The target is an iron-sulfur cluster assembly protein from bacteria.

Target sequence: MVDRESLNEIEKQVFDRVITVRDPEFGQTIGSRGLIDEVRVEGDTAYVTYHLTVPFCPDVFALYIGGEIRKKALEVPGIEKAVVRVSGHIHAEALNQKLQEGGG

Starting binder sequence: HLSRRDRRLMERAAEVLADIMVGGPGYSPERDRARTEVYRRLFRLNSAALNAAFARFFFEHQARPFASVAAGRARLLELFRRHFGQ

Modelled complex:
Amino acid sequence: MVDRESLNEIEKQVFDRVITVRDPEFGQTIGSRGLIDEVRVEGDTAYVTYHLTVPFCPDVFALYIGGEIRKKALEVPGIEKAVVRVSGHIHAEALNQKLQEGGG
Amino acid sequence: HLSRRDRRLMERAAEVLADIMVGGPGYSPERDRARTEVYRRLFRLNSAALNAAFARFFFEHQARPFASVAAGRARLLELFRRHFGQ
Repeated sequence: MVDRESLNEIEKQVFDRVITVRDPEFGQTIGSRGLIDEVRVEGDTAYVTYHLTVPFCPDVFALYIGGEIRKKALEVPGIEKAVVRVSGHIHAEALNQKLQEGGG
Repeated sequence: HLSRRDRRLMERAAEVLADIMVGGPGYSPERDRARTEVYRRLFRLNSAALNAAFARFFFEHQARPFASVAAGRARLLELFRRHFGQ
């Protein structure tokens, strides 16, 4: 789980936006579920890593959430690119390939 | 061809997942346990076909919400059966 107070100002802005994404099952924010594992900003690029409540949930949920995280990160002024990665999922490698392709 | 056990698992999965996805958002420990068991049993065993079926169901519901939980359950079960070649 991310310690918000350890983040710099633009990383806090990214974090505050991405935690508002709602899961498609229960409608809870991913922030309230503690699903964001890392937020970093280097230059104009945000790096966000997340996990899901179960490592074997349907792939479409992982991809949906990752796509929504990217959209929210890009709302932050100064962020031009977002690199979003899922961790812990049984299909993480394949999902991350798809998330990078959707990031283009 | 699906075994009797596999058909009942698919029916249970369609029931649980349609309740959650169509019945409206609402967390409960019971729903959490039910979906987790469905994911453990069904998606881990044959994840490619079931993921494709569920993705189709998810996008259909997003595009045009099902009129009822029963309608969603029936559609999801149909999609599961189709992706197993039956």

All structures here are computed models, and whether each swap helps or hurts binding is likewise a computational prediction that no experiment has confirmed.

### Step 1: Phe58Val

Is the Phe58Val variant, made on the starting binder, predicted to strengthen or weaken binding to the target?

Result: Neither; predicted binding stays about the same, and the starting binder remains the incumbent. Phe58 sits on the binder's third helix, where its ring lies against the target's Pro24, Val60, Phe61 and Tyr64. Val58 is smaller and keeps only Val60 and Phe61. Both side chains are hydrophobic, so the contact that survives may be enough to hold the prediction level despite the lost area.

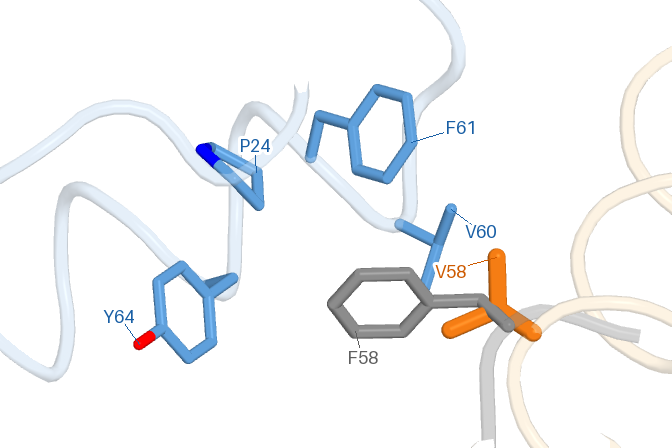
Close-up of Phe58Val, with the old side chain in gray, the new one in orange and the target's Pro24, Val60, Phe61 and Tyr64 in blue. The close-ups each come from a single predicted structure, whose polar contacts are dashed; a bond that most other predictions lack is treated as absent in the text.

### Step 2: Ile20Ser

Does Ile20Ser improve complementarity at the interface with the target?

Result: No, predicted binding worsens, and the incumbent is unchanged. Ile20, on the binder's first helix, rests against the target's Glu25 and Phe26. Ser20 still touches both and even gains hydrogen bonds, one to Glu25 and one between its own backbone and that of Phe26. The likely cost is hydrophobic: serine is small and polar, and offers Phe26 much less greasy surface than isoleucine does. The added hydrogen bonds do not seem to make up for that.

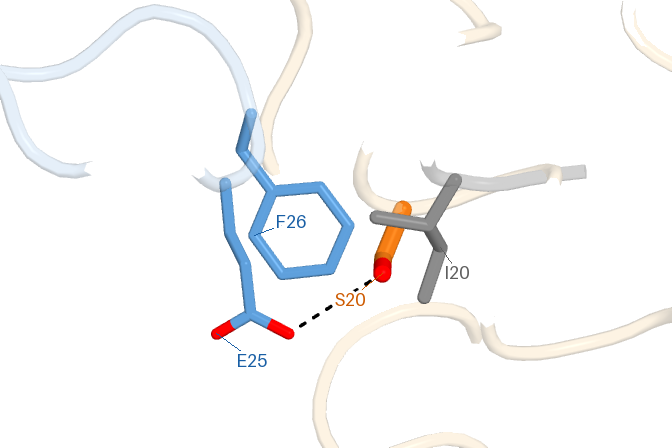
Close-up of Ile20Ser with the target's Glu25 and Phe26.

### Step 3: Arg31Leu

Which direction does binding move with Arg31Leu?

Result: Nowhere; it is predicted to stay flat, so the incumbent holds. Arg31 is on the binder's second helix, and the stem of its side chain lies along the target's Phe26. Leu31 covers the same ring. The swap removes a positive charge, but that charge had no acidic partner on the target in the model, which may be why losing it costs nothing visible.

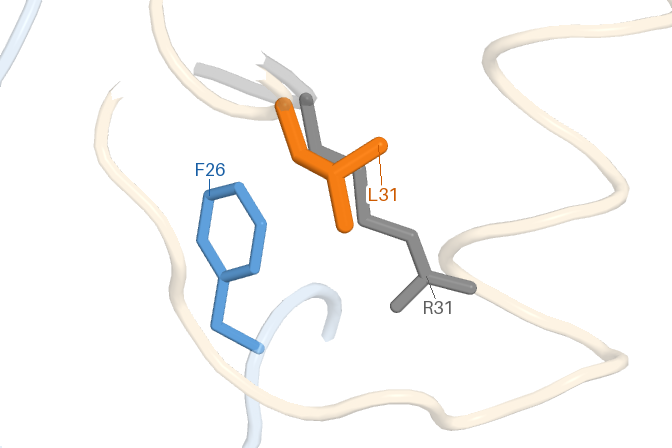
Close-up of Arg31Leu with the target's Phe26.

### Step 4: Phe43His

Is the Phe43His variant predicted to strengthen or weaken binding to the target?

Result: Predicted to strengthen it, so the binder carrying His43 becomes the incumbent. Phe43, on the second helix, sits against the target's Pro58. His43 leaves that proline and instead meets Phe56 and Ile90. Histidine is still aromatic, so it can pair with Phe56, while being smaller and more polar than phenylalanine. That mix may suit this edge of the interface, though the contacts show a change of neighbors more than a clear gain.

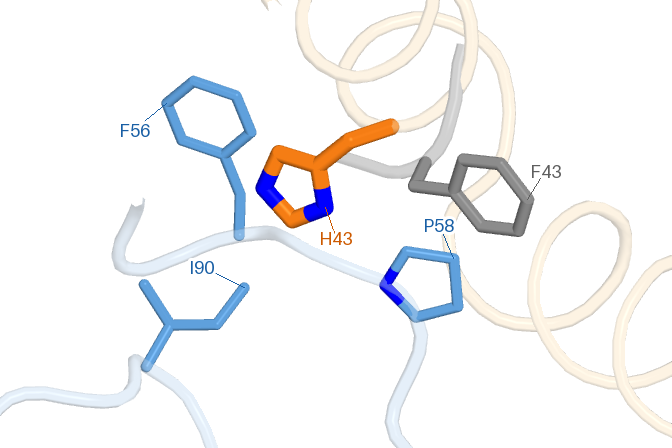
Close-up of Phe43His with the target's Phe56, Pro58 and Ile90.

### Step 5: Arg40Glu

Does Arg40Glu, made on the His43 binder, improve complementarity at the interface with the target?

Result: No, predicted binding is unchanged, and the incumbent stays. Arg40 lies on the second helix and touches the target's Phe56. Glu40 touches the same ring. The swap reverses the charge, yet neither residue forms a salt bridge with the target in the model, so charge probably matters little at this position.

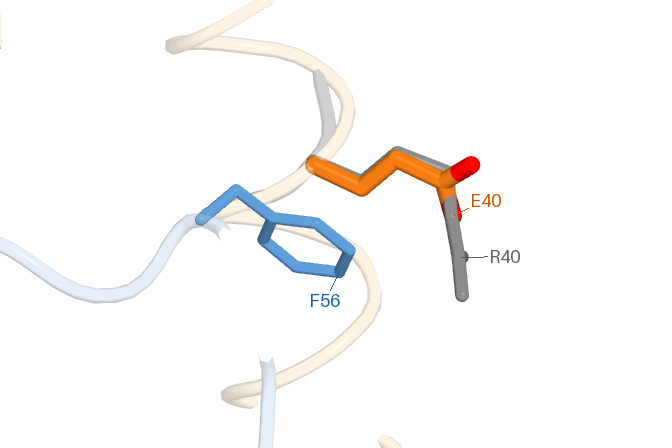
Close-up of Arg40Glu with the target's Phe56.

### Step 6: Arg40Met

Which direction does binding move with Arg40Met?

Result: Nowhere; the prediction is flat again, and the incumbent stays. The position is the same as in the previous step, now with an uncharged, hydrophobic side chain. Met40 keeps the contact with the target's Phe56, as Arg40 and Glu40 do. One might expect a greasier residue to gain against an aromatic ring, but no gain is predicted. Perhaps a single contact here carries little weight, whatever makes it.

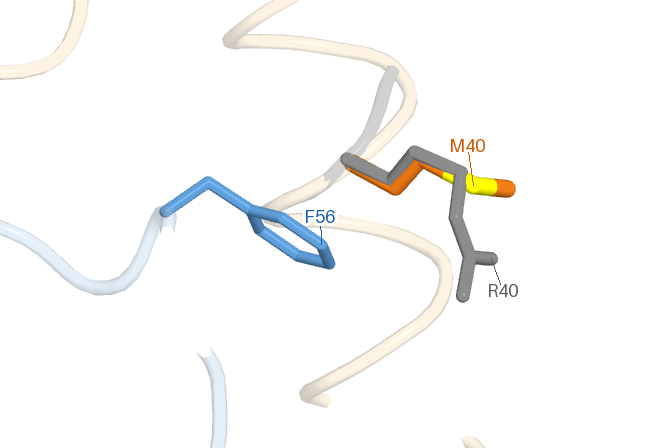
Close-up of Arg40Met with the target's Phe56.

### Step 7: Arg35Glu

Is the Arg35Glu variant predicted to strengthen or weaken binding to the target?

Result: Predicted to weaken it, so Arg35 stays in the incumbent. This second-helix arginine does several jobs: it forms a salt bridge with the target's Glu25, hydrogen-bonds to Thr53 and lies against Phe26. Glu35 keeps only the contact with Phe26. Its negative charge now sits near that of Glu25, so an attraction becomes a repulsion, which is the probable reason for the loss. The binder's Tyr39 also gives up its packing against Glu25.

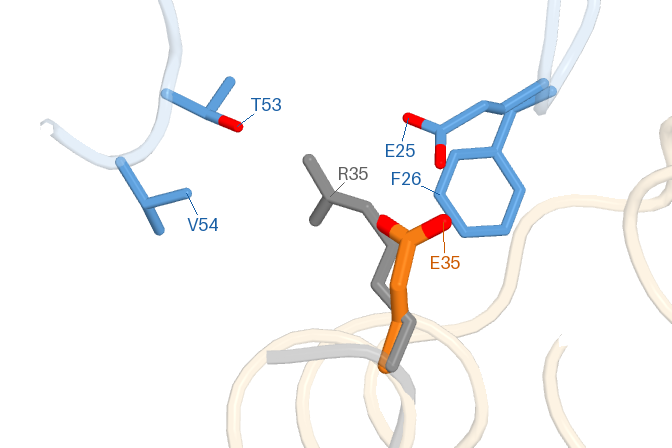
Close-up of Arg35Glu with the target's Glu25, Phe26, Thr53 and Val54.

### Step 8: Pro25Gly

Does Pro25Gly improve complementarity at the interface with the target?

Result: No, predicted binding is unchanged, and the incumbent stays. Pro25 is in the loop between the first and second helices, where it rests on the target's Phe26. Gly25 has no side chain and makes no lasting contact. Since nothing is lost in the prediction, the proline's touch on Phe26 was probably minor, with other binder residues already covering that ring.

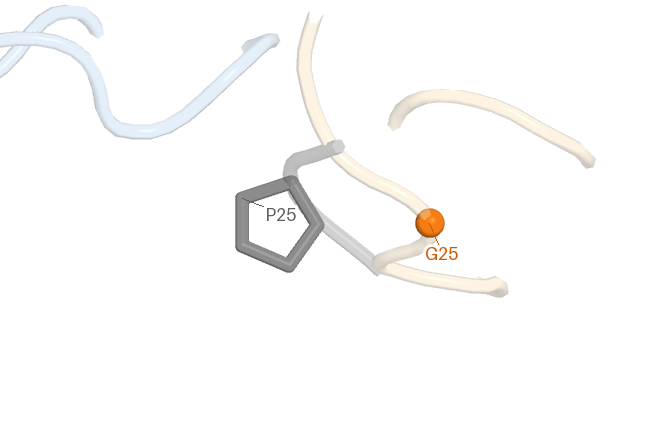
Close-up of Pro25Gly, with the old binder laid onto the new pose; no target residue is close enough to be drawn.

### Step 9: Phe54Met

Which direction does binding move with Phe54Met?

Result: Upward, by prediction, so the incumbent now carries both His43 and Met54. Phe54, on the third helix, lies against the target's Pro58 and Phe61, and Met54 meets the same two residues. Methionine is hydrophobic like phenylalanine but more flexible, and may settle better between them. The contacts alone do not explain the gain: the neighboring Ala55 picks up Val60, while His43 loses Ile90 and Tyr39 loses Phe61.

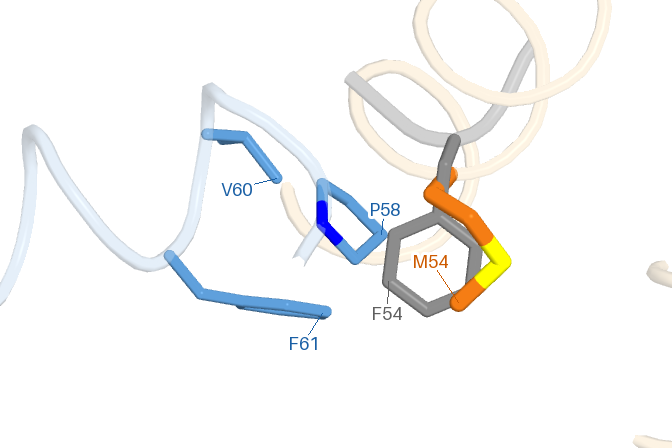
Close-up of Phe54Met with the target's Pro58, Val60 and Phe61.

### Step 10: Gln62Arg

Is the Gln62Arg variant, made on the His43 and Met54 binder, predicted to strengthen or weaken binding to the target?

Result: Neither; predicted binding stays about the same, and the incumbent stays. Gln62 is further along the third helix and only grazes the target's Tyr64. The longer Arg62 reaches that ring and makes a fuller contact. The extra touch brings no predicted benefit, perhaps because a long, flexible, charged side chain gains little from lying on one aromatic ring.

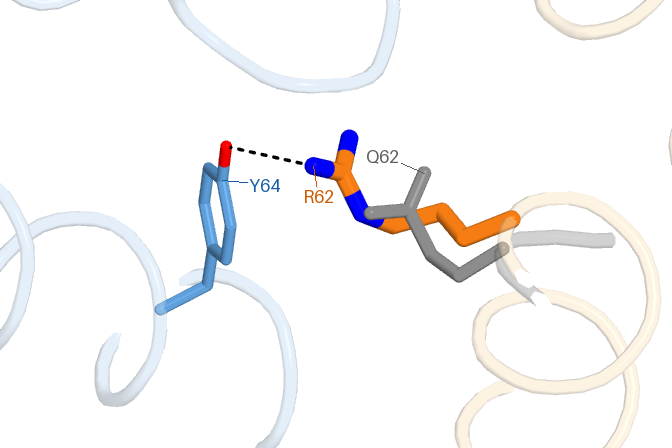
Close-up of Gln62Arg with the target's Tyr64.

### Step 11: Ser47Ile

Does Ser47Ile improve complementarity at the interface with the target?

Result: No, predicted binding is unchanged, and the incumbent stays. Ser47, on the third helix, comes only marginally close to the target's Ile90 and His91. Ile47 is larger and greasier, and packs against Ile90. Hydrophobic against hydrophobic is a sensible match, yet the prediction does not move, and the contacts do not say why.

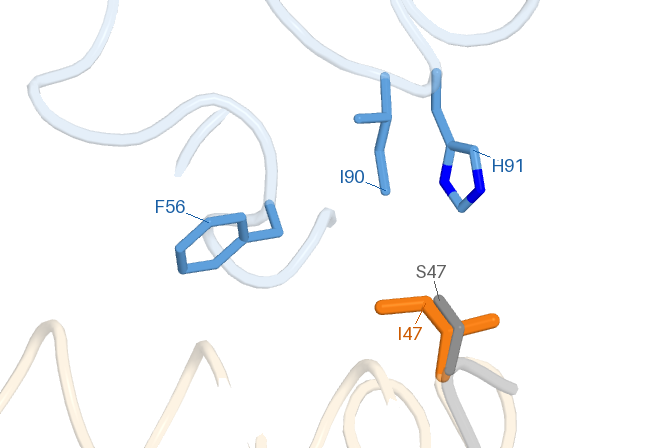
Close-up of Ser47Ile with the target's Phe56, Ile90 and His91.

### Step 12: Ser47Met

Which direction does binding move with Ser47Met?

Result: Nowhere; it is predicted to stay flat, and Ser47 remains in the incumbent. Met47 reaches further than Ile47 did, packing against both Ile90 and His91 of the target. Elsewhere, the binder's Leu50 gains Pro58 and Asn51 gains a hydrogen bond to Asp59. So the model shows more contact without a better prediction, a reminder that added touches at an edge need not add up to tighter binding.

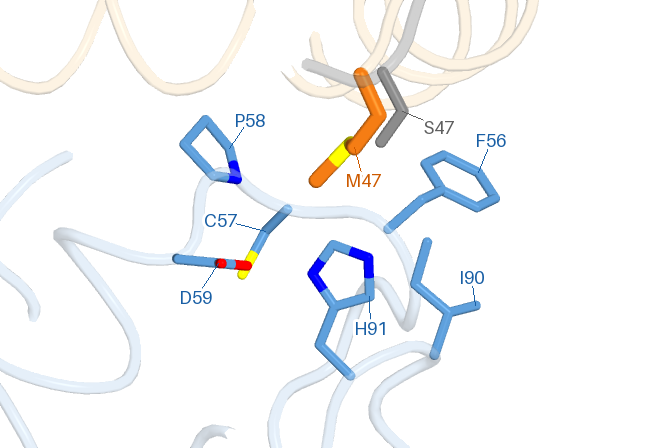
Close-up of Ser47Met with the target's Phe56, Cys57, Pro58, Asp59, Ile90 and His91.

### Step 13: Pro25Ser

Is the Pro25Ser variant predicted to strengthen or weaken binding to the target?

Result: Neither; predicted binding stays about the same, and the incumbent stays. In the current incumbent, Pro25 in the loop has only a marginal contact with the target's Phe26. Ser25, small and polar, has no steady contact at all. With so little to lose, a flat prediction is unsurprising.

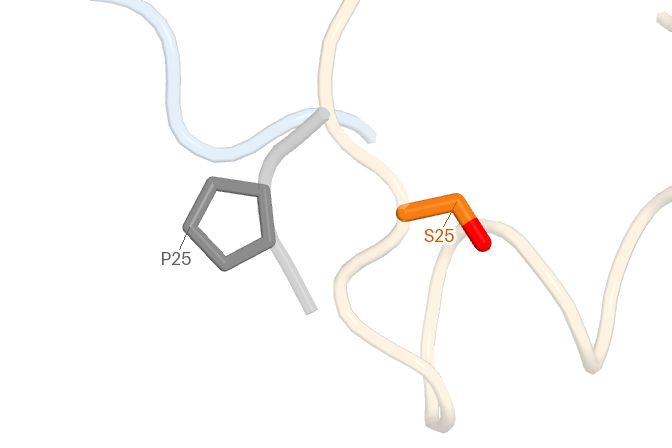
Close-up of Pro25Ser, with the old binder laid onto the new pose; no target residue is close enough to be drawn.

### Step 14: Pro25Arg

Does Pro25Arg improve complementarity at the interface with the target?

Result: No, predicted binding is unchanged, and the incumbent stays. Arg25 is long and positively charged, but in the model it finds no steady partner on the target. Glycine, serine and arginine have now all left the prediction level here, which suggests that this loop position does little for binding.

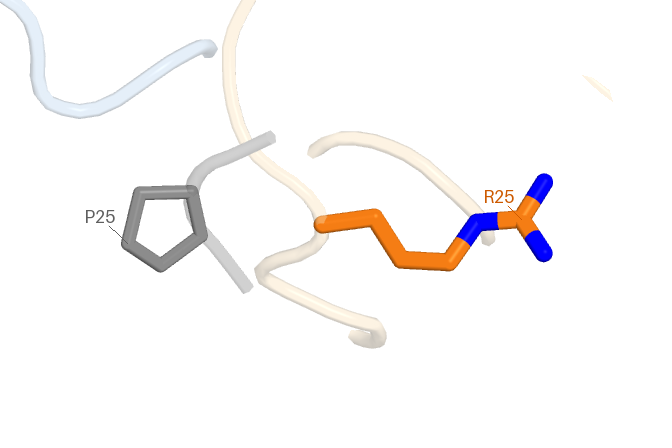
Close-up of Pro25Arg, with the old binder laid onto the new pose; no target residue is close enough to be drawn.

### Step 15: Tyr27Phe

Which direction does binding move with Tyr27Phe?

Result: Nowhere; the prediction is flat, and the incumbent stays. Tyr27, at the end of the same loop, lies against the target's Phe26, Gln28 and Arg33. Phe27 keeps all three contacts. The swap removes only a hydroxyl group, which makes no hydrogen bond to the target in the model, so the aromatic ring probably does most of the work.

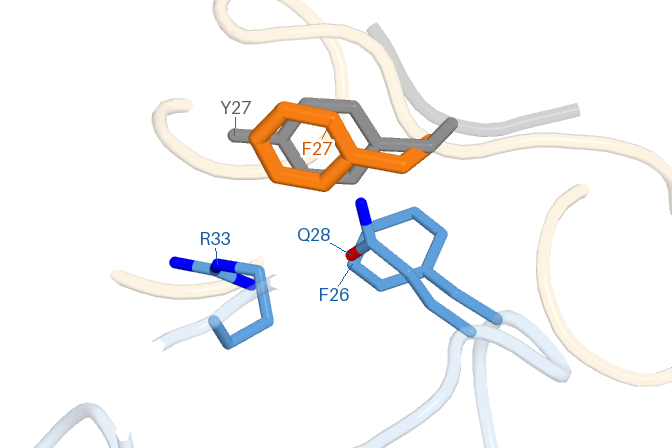
Close-up of Tyr27Phe with the target's Phe26, Gln28 and Arg33.

### Step 16: Arg40Gln

Is the Arg40Gln variant predicted to strengthen or weaken binding to the target?

Result: Neither; predicted binding stays about the same, and Arg40 remains in the incumbent. Gln40 is polar but uncharged, and it touches the target's Phe56 just as arginine does. Positive, negative, hydrophobic and neutral polar side chains have all kept this contact, and none has shifted the prediction.

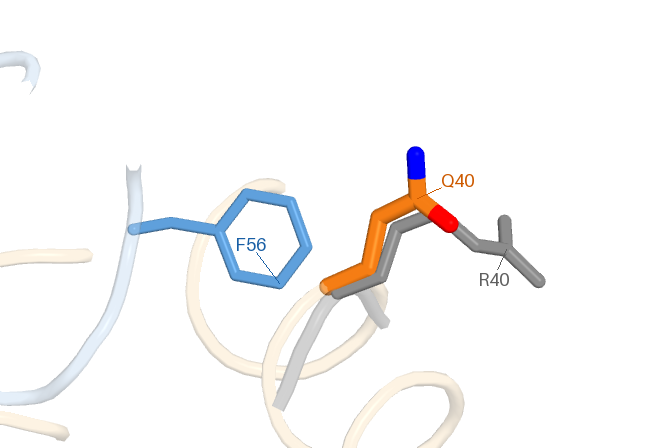
Close-up of Arg40Gln with the target's Phe56.

### Step 17: Gly26Val

Does Gly26Val improve complementarity at the interface with the target?

Result: No, predicted binding is unchanged, and the incumbent stays. Gly26, in the loop beside Pro25, barely meets the target's Phe26. Val26 adds a hydrophobic side chain, but it makes no steady contact with the target, so its extra bulk probably has nothing to act on.

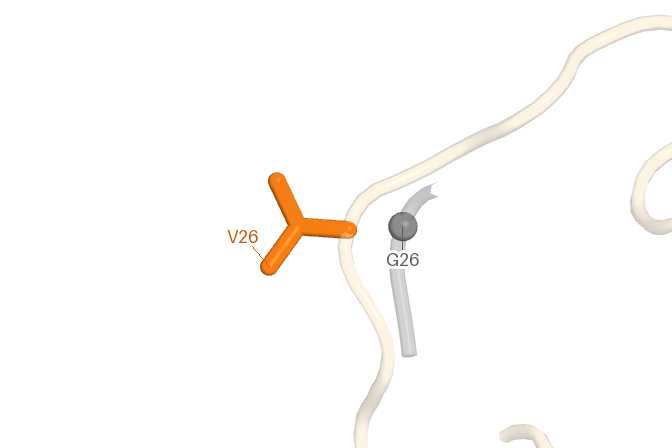
Close-up of Gly26Val; no target residue is close enough to be drawn.

### The final binder

The last incumbent is the best design overall. It carries Phe43His and Phe54Met, and is predicted to bind better than the starting binder.

Final binder sequence: HLSRRDRRLMERAAEVLADIMVGGPGYSPERDRARTEVYRRLHRLNSAALNAAMARFFFEHQARPFASVAAGRARLLELFRRHFGQ

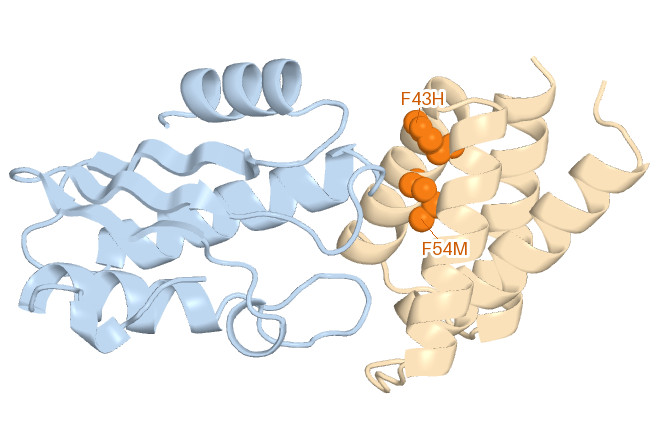
The whole final complex, with the target in pale blue, the binder in pale orange and the side chains that differ from the start as orange spheres.

### What this target wants from a binder

The predictions favor a binder whose first two helices cover the target's Glu25 and Phe26. Position 35 wants a positive charge facing Glu25; a negative one there is best avoided. Position 20 wants a hydrophobic side chain against Phe26, and small, polar serine is a poor substitute.

Around Phe56, Pro58 and Phe61, the predictions favor histidine over phenylalanine at position 43 and methionine over phenylalanine at position 54, though the contacts only partly explain why. At position 58, a hydrophobic residue facing Val60 and Phe61 is enough, and valine does about as well as phenylalanine. At position 27, an aromatic ring serves with or without its hydroxyl.

Elsewhere there is freedom. Position 40 accepts any of the side chains tried, position 31 takes arginine or leucine, and loop positions 25 and 26 seem to matter little. Larger residues at positions 47 and 62 gain contacts but no predicted benefit, so more contact at the edges is not a goal in itself. Tyr39 and Asn51 hydrogen-bond to the target in the final model, but neither was varied, so their importance remains untested.